Side-chain swaps in a nanobody against a staphylococcal cytosolic protein

The target is a cytosolic protein from Staphylococcus, or possibly one domain of it: MFTTYKNINELENAYDEERKQLNDAFNQIDELRHQTRKKCEQMYDHFLYLKHKMNYSEDAMIRMTRIIESFDRETNQRIRHHEMKLEDYKDELRREYLKQSDRIEGDE

The starting nanobody, numbered sequentially along its chain, is: QVQLVESGGGLVQAGGTLKLSCAASGSISSFMRLAWYRQAPGKQRELVASIVDGFLISYADSVKGRFTISKDNAENTLYLRMNSLKPEDTAVYYCKASELARGRALVYWGQGTQVTVSS

The predicted pose of the binder on its target:
Amino acid sequence: MFTTYKNINELENAYDEERKQLNDAFNQIDELRHQTRKKCEQMYDHFLYLKHKMNYSEDAMIRMTRIIESFDRETNQRIRHHEMKLEDYKDELRREYLKQSDRIEGDE
Amino acid sequence: QVQLVESGGGLVQAGGTLKLSCAASGSISSFMRLAWYRQAPGKQRELVASIVDGFLISYADSVKGRFTISKDNAENTLYLRMNSLKPEDTAVYYCKASELARGRALVYWGQGTQVTVSS
């Protein structure tokens, strides 16, 4: 069932609420990017410490580096996918708002 | 078409715990936003907690640290675990599921479940 608002004040309040939730979601996406970068940096640092202490071969270093880079690439791909879904939802929300706003103003 | 039915409300003493459930008659995994709202007597309905895109969670400031929203896609159920309940949490609690795609607005509300917190 579609929610159809009868007056502009109710429509504006509902739209503002949805936008606030979307803005928070976009902020969480940005934080997730930051935490991913931080995690990858921590993994590199920890591995360099272990290499120095455990005398790992250069070949072992290359393999571990590839694992960290693959994690970074895959995680950022997933983040971009979710960001695009939020952008699409934001666009649909704006279109619904304009549609209902035009309907209400046309009735007045 | 999805129907939402809330349950788990009741009377509880201040400091108590309740777990609300919102059972959906169909899949909720594709909905962009799943949320709990509440409406106290004489007040406007307010957002309590939401999940966006299945994992992006937010809470109203008044419930942060006390309430936990979660979902189970296999059971098509949204949850709200409420700890450290206060009399001001007394309200009818509603679940909401929404998806806006391809020129469609799909918004579903439950009928509500009463939560009463006594002093």

All structures and binding outcomes here are computational predictions, and none has been measured.

The first variant, L100I in CDR3, is predicted to be tolerated. The binder's Leu100 lies against the target's Tyr89, Glu92 and Leu93. Isoleucine, equally hydrophobic but branched nearer the backbone, keeps Tyr89 and Glu92 and lets go of Leu93 at no apparent cost. The starting design remains the reference, the best design so far.

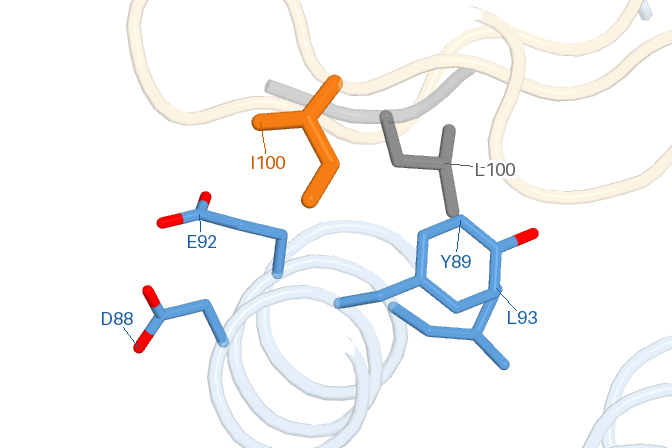
L100I beside target Tyr89, Glu92 and Leu93, with the old side chain gray, the new one orange and target residues blue. In every panel, a dashed line is a polar contact in that particular model; the text goes by what most predictions agree on, which may be fewer bonds.

M32F, in CDR1, brings a predicted gain. The binder's Met32 touches the target's Lys85 and Tyr89, and phenylalanine reaches Leu86 as well. A flat, rigid ring probably fits this largely nonpolar stretch of helix better than a flexible chain. The pose shifts, with binder Arg33 gaining a hydrogen bond to target Tyr89 and binder Val52 leaving target Ala25. This variant becomes the reference.

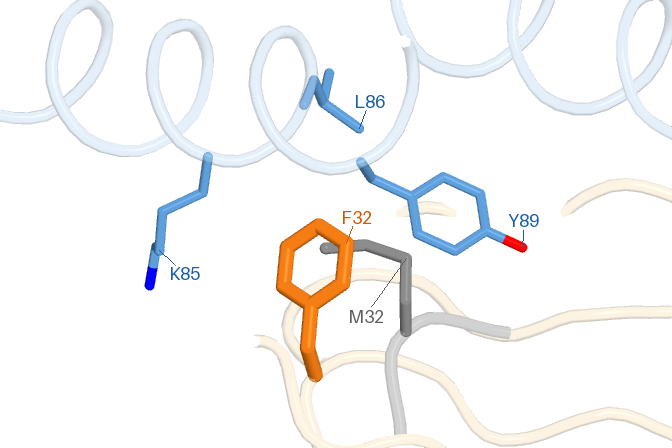
M32F with target Lys85, Leu86 and Tyr89.

Combining F32L with F55I in CDR2 is predicted to be severely damaging. In the reference, Phe32 covers the target's Lys85, Leu86 and Tyr89, while Phe55 rests against the target's Leu32 and His82. With both rings replaced by smaller branched chains, the binder cannot be placed reliably. Hydrophobicity alone seems insufficient, though either swap could be responsible.

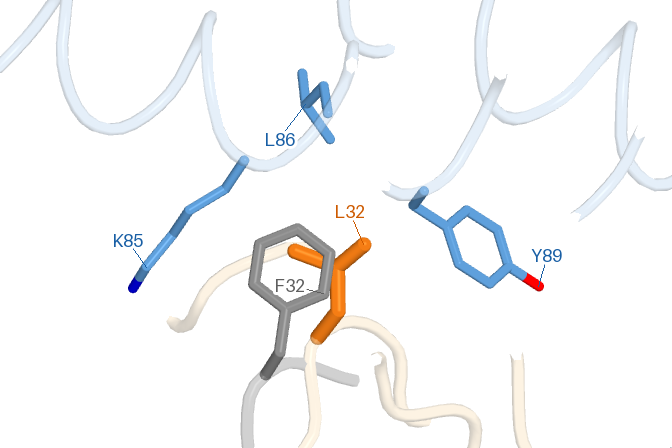
F32L with target Lys85, Leu86 and Tyr89.

L56F, in CDR2, is expected to hurt. The binder's Leu56 sits among the target's Ala25, Gln28, Ile29 and Leu86. Phenylalanine keeps these neighbors and adds His82, but the pose shifts, and binder Arg33 and Tyr37 lose their hydrogen bonds to target Tyr89 and Glu18. The ring may be too bulky for a site that leucine already fills, so Leu56 stays.

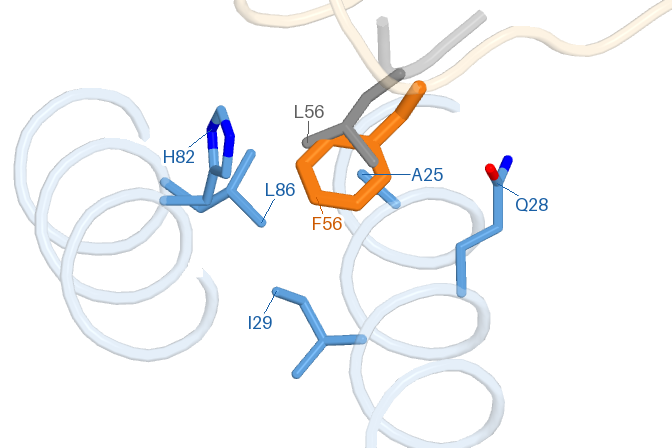
L56F amid target Ala25, Gln28, Ile29, His82 and Leu86.

A large predicted loss follows from F32V with L100I. The reference's Phe32 and Leu100 both touch the target's Lys85 and Tyr89, and the variant has no dependable pose. Since L100I was tolerated in the starting design, suspicion falls on valine, which is probably too short to replace the ring.

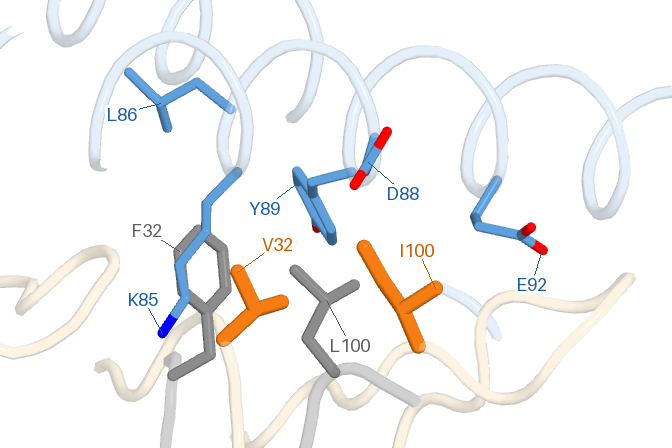
L100I and F32V near target Lys85, Leu86 and Tyr89.

S50T and F55T, both in CDR2, are together expected to hurt badly. The binder's Ser50 hydrogen-bonds to target Gln21, and Phe55 covers target Leu32 and His82. Threonine adds a methyl group at the first site and removes much nonpolar surface at the second. No trustworthy complex emerges to show which matters more.

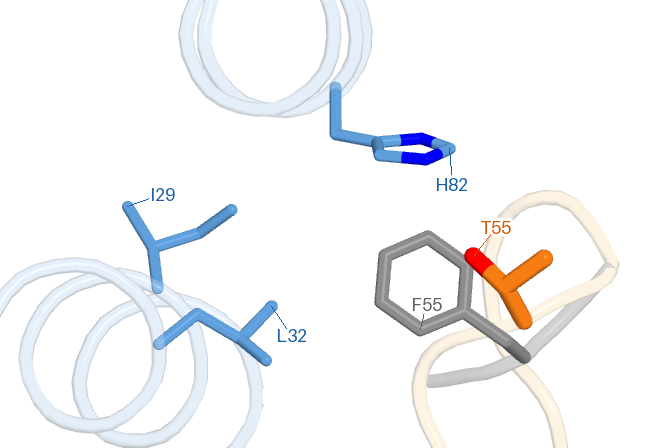
F55T with target Ile29, Leu32 and His82.

Pairing F32W with G103T in CDR3 gives a large predicted loss. The binder adopts a different pose, in which Trp32 keeps the target's Tyr89 but trades Lys85 and Leu86 for Gln21 and Leu22. Binder position 103 stays peripheral, grazing target Glu96 instead of Glu92. Tryptophan may be too large for the phenylalanine site, although losing glycine's flexibility could also contribute.

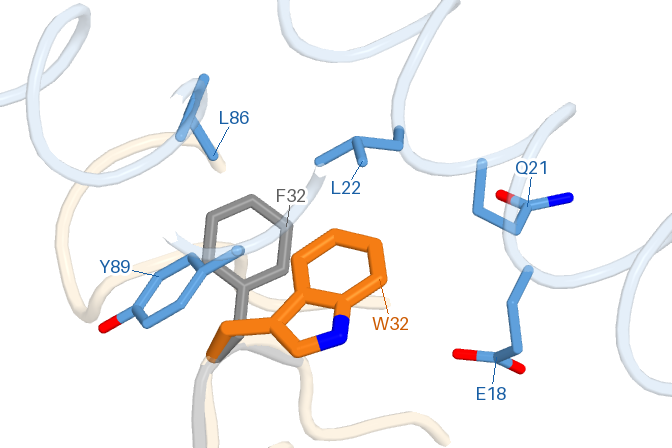
F32W near target Gln21, Leu22, Leu86 and Tyr89, with the old binder laid onto the new pose.

On its own, S58P in CDR2 is predicted to be highly damaging. The binder's Ser58 nestles against the target's Gln21 and Asp24, hydrogen-bonding to the backbone of the former and to the latter. Proline has neither a hydroxyl nor a backbone NH, and it constrains the chain. These differences may explain why no convincing pose is found.

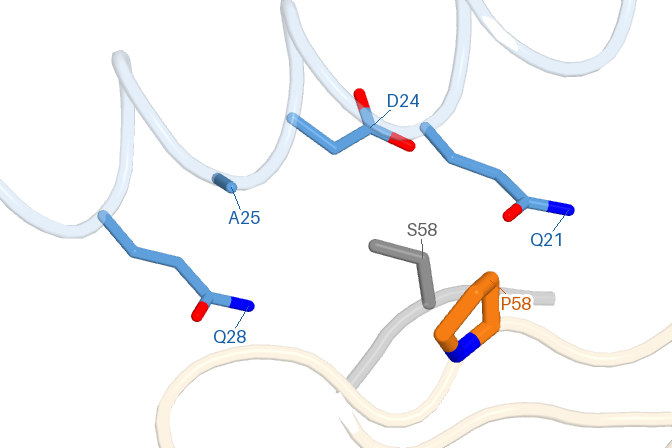
S58P beside target Gln21, Asp24, Ala25 and Gln28.

R33F in CDR1, combined with L56F, is expected to hurt greatly. The binder's Arg33 forms a salt bridge with target Glu18 and a hydrogen bond with Tyr89. Phenylalanine touches both, and Gln21, but can make neither bond. Binder Phe56 again adds target His82, and the pose shifts. L56F was already unfavorable alone, and the steeper loss suggests that a ring at 33 adds to the harm.

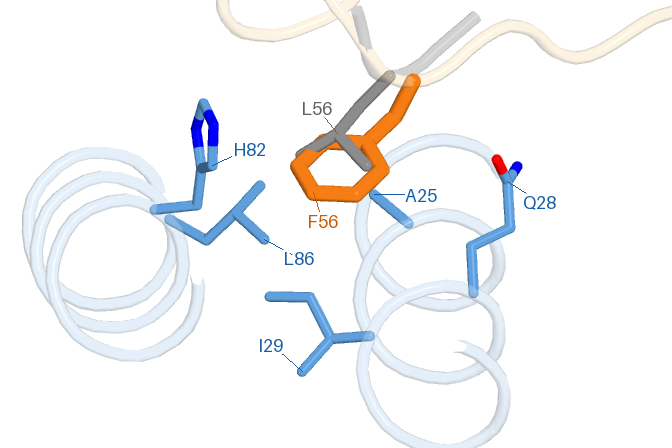
L56F with target Ala25, Gln28, Ile29, His82 and Leu86.

Y59F, in CDR2, is predicted to be tolerated. The binder's Tyr59 only brushes the target's Glu17 and Gln21, and phenylalanine still brushes Gln21, so the hydroxyl appears dispensable. A new hydrogen bond from the backbone of binder Gly103 to target Arg95 brings no evident benefit, and the reference is unchanged.

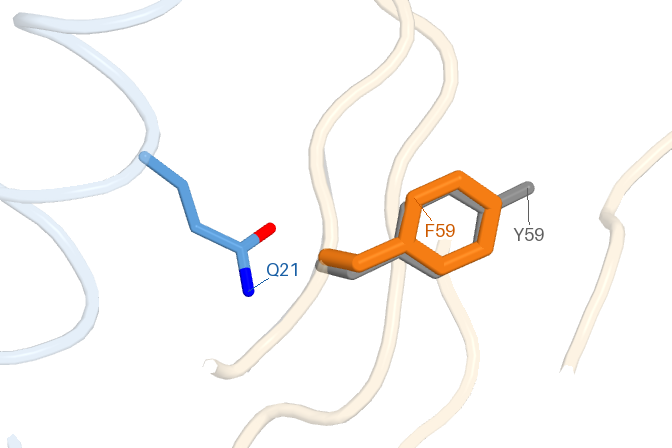
Y59F next to target Gln21.

R33T together with I57R in CDR2 is predicted to be advantageous. The binder's Thr33 gives up arginine's bonds to target Glu18 and Tyr89, but still touches Tyr89 and hydrogen-bonds to Gln21. Arg57 loses the backbone hydrogen bond that Ile57 made to target Gln28. As the pose shifts, the binder's framework engages differently: Tyr37 hydrogen-bonds to target Gln21 instead of Glu18, and Arg45 forms a salt bridge with Glu17. This rearrangement may outweigh the lost bonds, though neither swap can be credited alone. Both enter the reference.

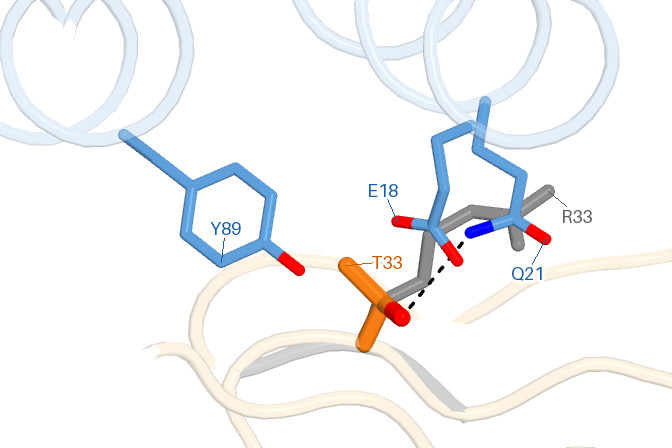
R33T with target Glu18, Gln21 and Tyr89, the old binder laid onto the new pose.

For F55L with S58R, the predicted loss is large. The binder's Phe55 had covered target Leu32 and His82, and Ser58 had sat against Asp24. Arginine might seem a natural partner for that aspartate, yet the variant cannot be positioned with any certainty. Crowding at 58, removal of the ring at 55, or both could be the cause.

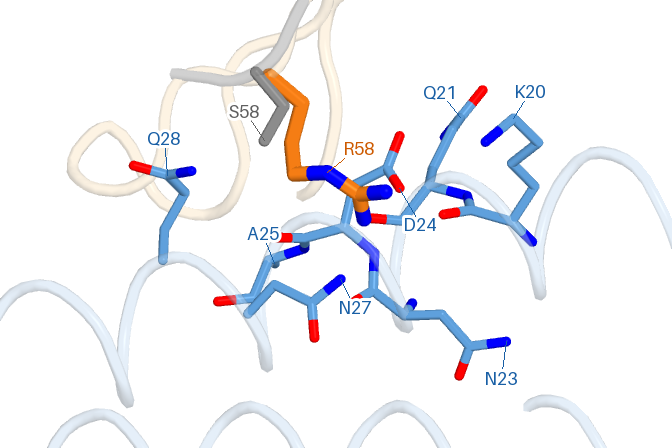
S58R near target Gln21, Asp24 and Gln28, with the variant laid onto the earlier design's pose.

A35L in CDR1, paired with S58K, is predicted to be strongly damaging. Where serine simply touched target Asp24, Lys58 forms a salt bridge with it and reaches Gln28. However, binder Leu35 has no stable contact in place of alanine's slight one with target Gln21. Binder Thr33 also loses target Gln21 and Tyr89, and Tyr37 loses Glu17. A new salt bridge evidently need not repay disruption elsewhere.

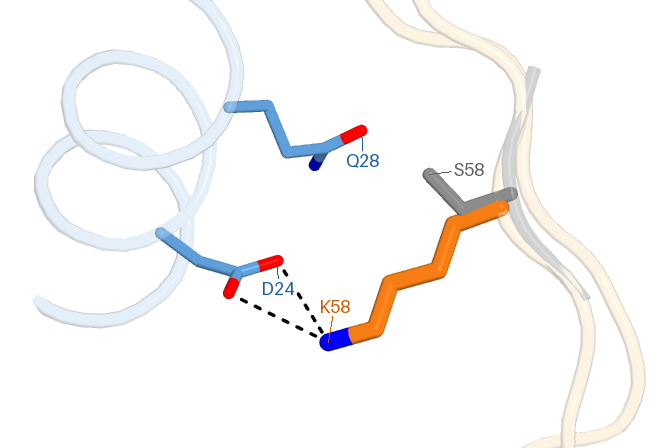
S58K with target Asp24 and Gln28, the old binder laid onto the new pose.

Two CDR3 swaps, L100I and R104Q, are together expected to help. Like leucine, Ile100 contacts the target's Tyr89, Glu92 and Leu93. The binder's Arg104 touched target Phe2 but lay near the positive Lys99, whereas neutral Gln104 merely skims Glu96. Binder Ala105 now meets target Phe2 through packing and a backbone-to-backbone hydrogen bond, and Leu106 reaches Met1, although Val107 loses its backbone bond to Thr3. Relief of charge repulsion is a plausible reason, since L100I alone was neutral, albeit in an earlier background. Both swaps are carried forward.

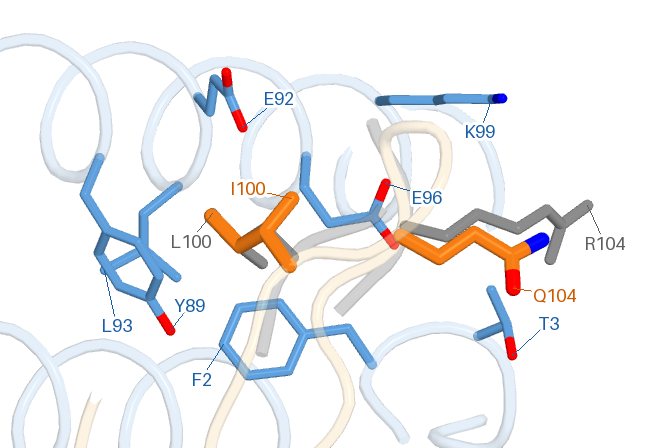
L100I and R104Q with target Phe2, Tyr89, Glu92, Leu93, Glu96 and Lys99.

R57L with V107Y in CDR3 produces a large predicted loss. The binder's Leu57 restores the backbone hydrogen bond to target Gln28 that Arg57 lacks. Tyr107, like valine, makes only glancing contacts, now with target Met1, Tyr89 and Leu93. The pose shifts, parting binder Tyr37 and Arg45 from target Glu17, and Leu47 from Lys20. Those lost framework contacts probably matter more than the recovered bond.

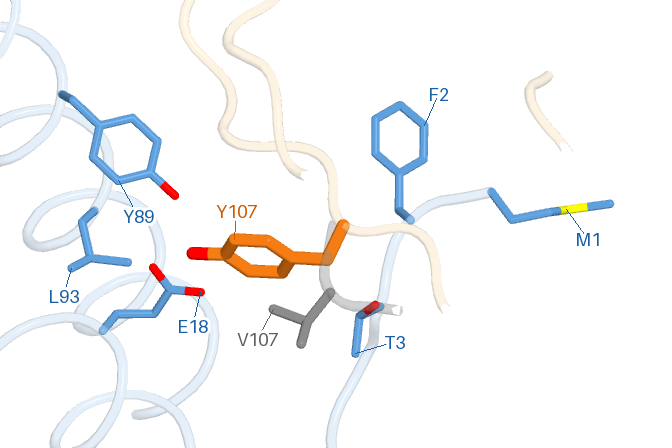
V107Y near target Met1, Phe2, Glu18, Tyr89 and Leu93.

S58W with G103R is expected to hurt severely. The binder's Trp58 still touches target Asp24 but loses serine's hydrogen bond to its backbone. Arg103 places a positive charge near target Arg95, where glycine only grazed Glu96. The pose shifts, and binder Tyr37 loses its bond to target Gln21 while Leu56 leaves Ala25. Bulk and repulsion are both plausible causes.

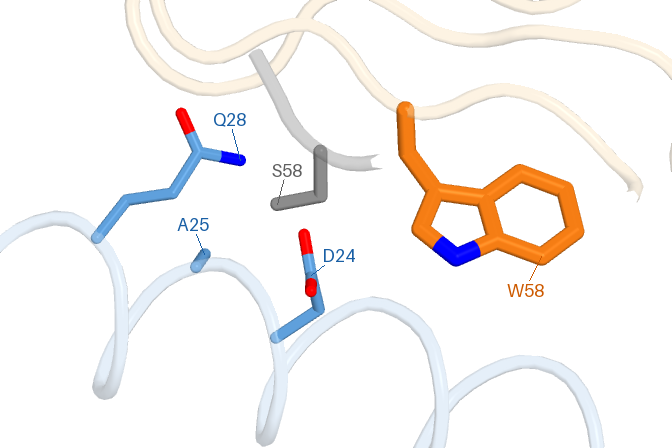
S58W beside target Asp24, Ala25 and Gln28.

The best design overall carries M32F, R33T, I57R, L100I and R104Q, and shows a large predicted gain over the start, with a confidently modelled interface: QVQLVESGGGLVQAGGTLKLSCAASGSISSFFTLAWYRQAPGKQRELVASIVDGFLRSYADSVKGRFTISKDNAENTLYLRMNSLKPEDTAVYYCKASEIARGQALVYWGQGTQVTVSS

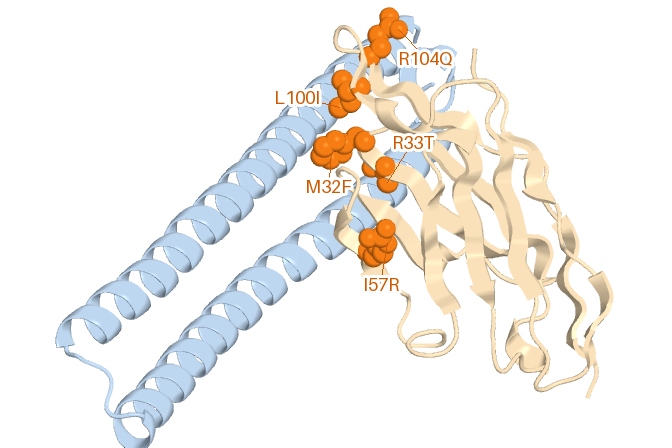
The whole final complex, with the target pale blue, the binder pale orange and side chains that differ from the start as orange spheres.

Against this target, the predictions favor well-fitted hydrophobic side chains along the helices. These are binder Phe32 on target Lys85, Leu86 and Tyr89; Phe55 on Leu32 and His82; Leu56 among Ala25, Gln28, Ile29 and Leu86; and isoleucine or leucine at 100 on Tyr89, Glu92 and Leu93.

The favored polar contacts join binder Arg45 to target Glu17, Tyr37 to Gln21, Lys96 to Glu18 and Gln21, Ser98 to Glu18, and Asp53 to His82 and Lys85. A small serine suits binder position 58 beside target Asp24, while Ala105 and Leu106 hold the target's N-terminus. Thr33 and Arg57 are supported only as a pair.

The predictions disfavor a ring at binder position 56 and proline at 58. With less certainty, because those swaps came in pairs, they also disfavor smaller or larger replacements for Phe32, removing the ring at 55, long or bulky residues at 58, and positive charge in CDR3 near the target's Arg95 and Lys99.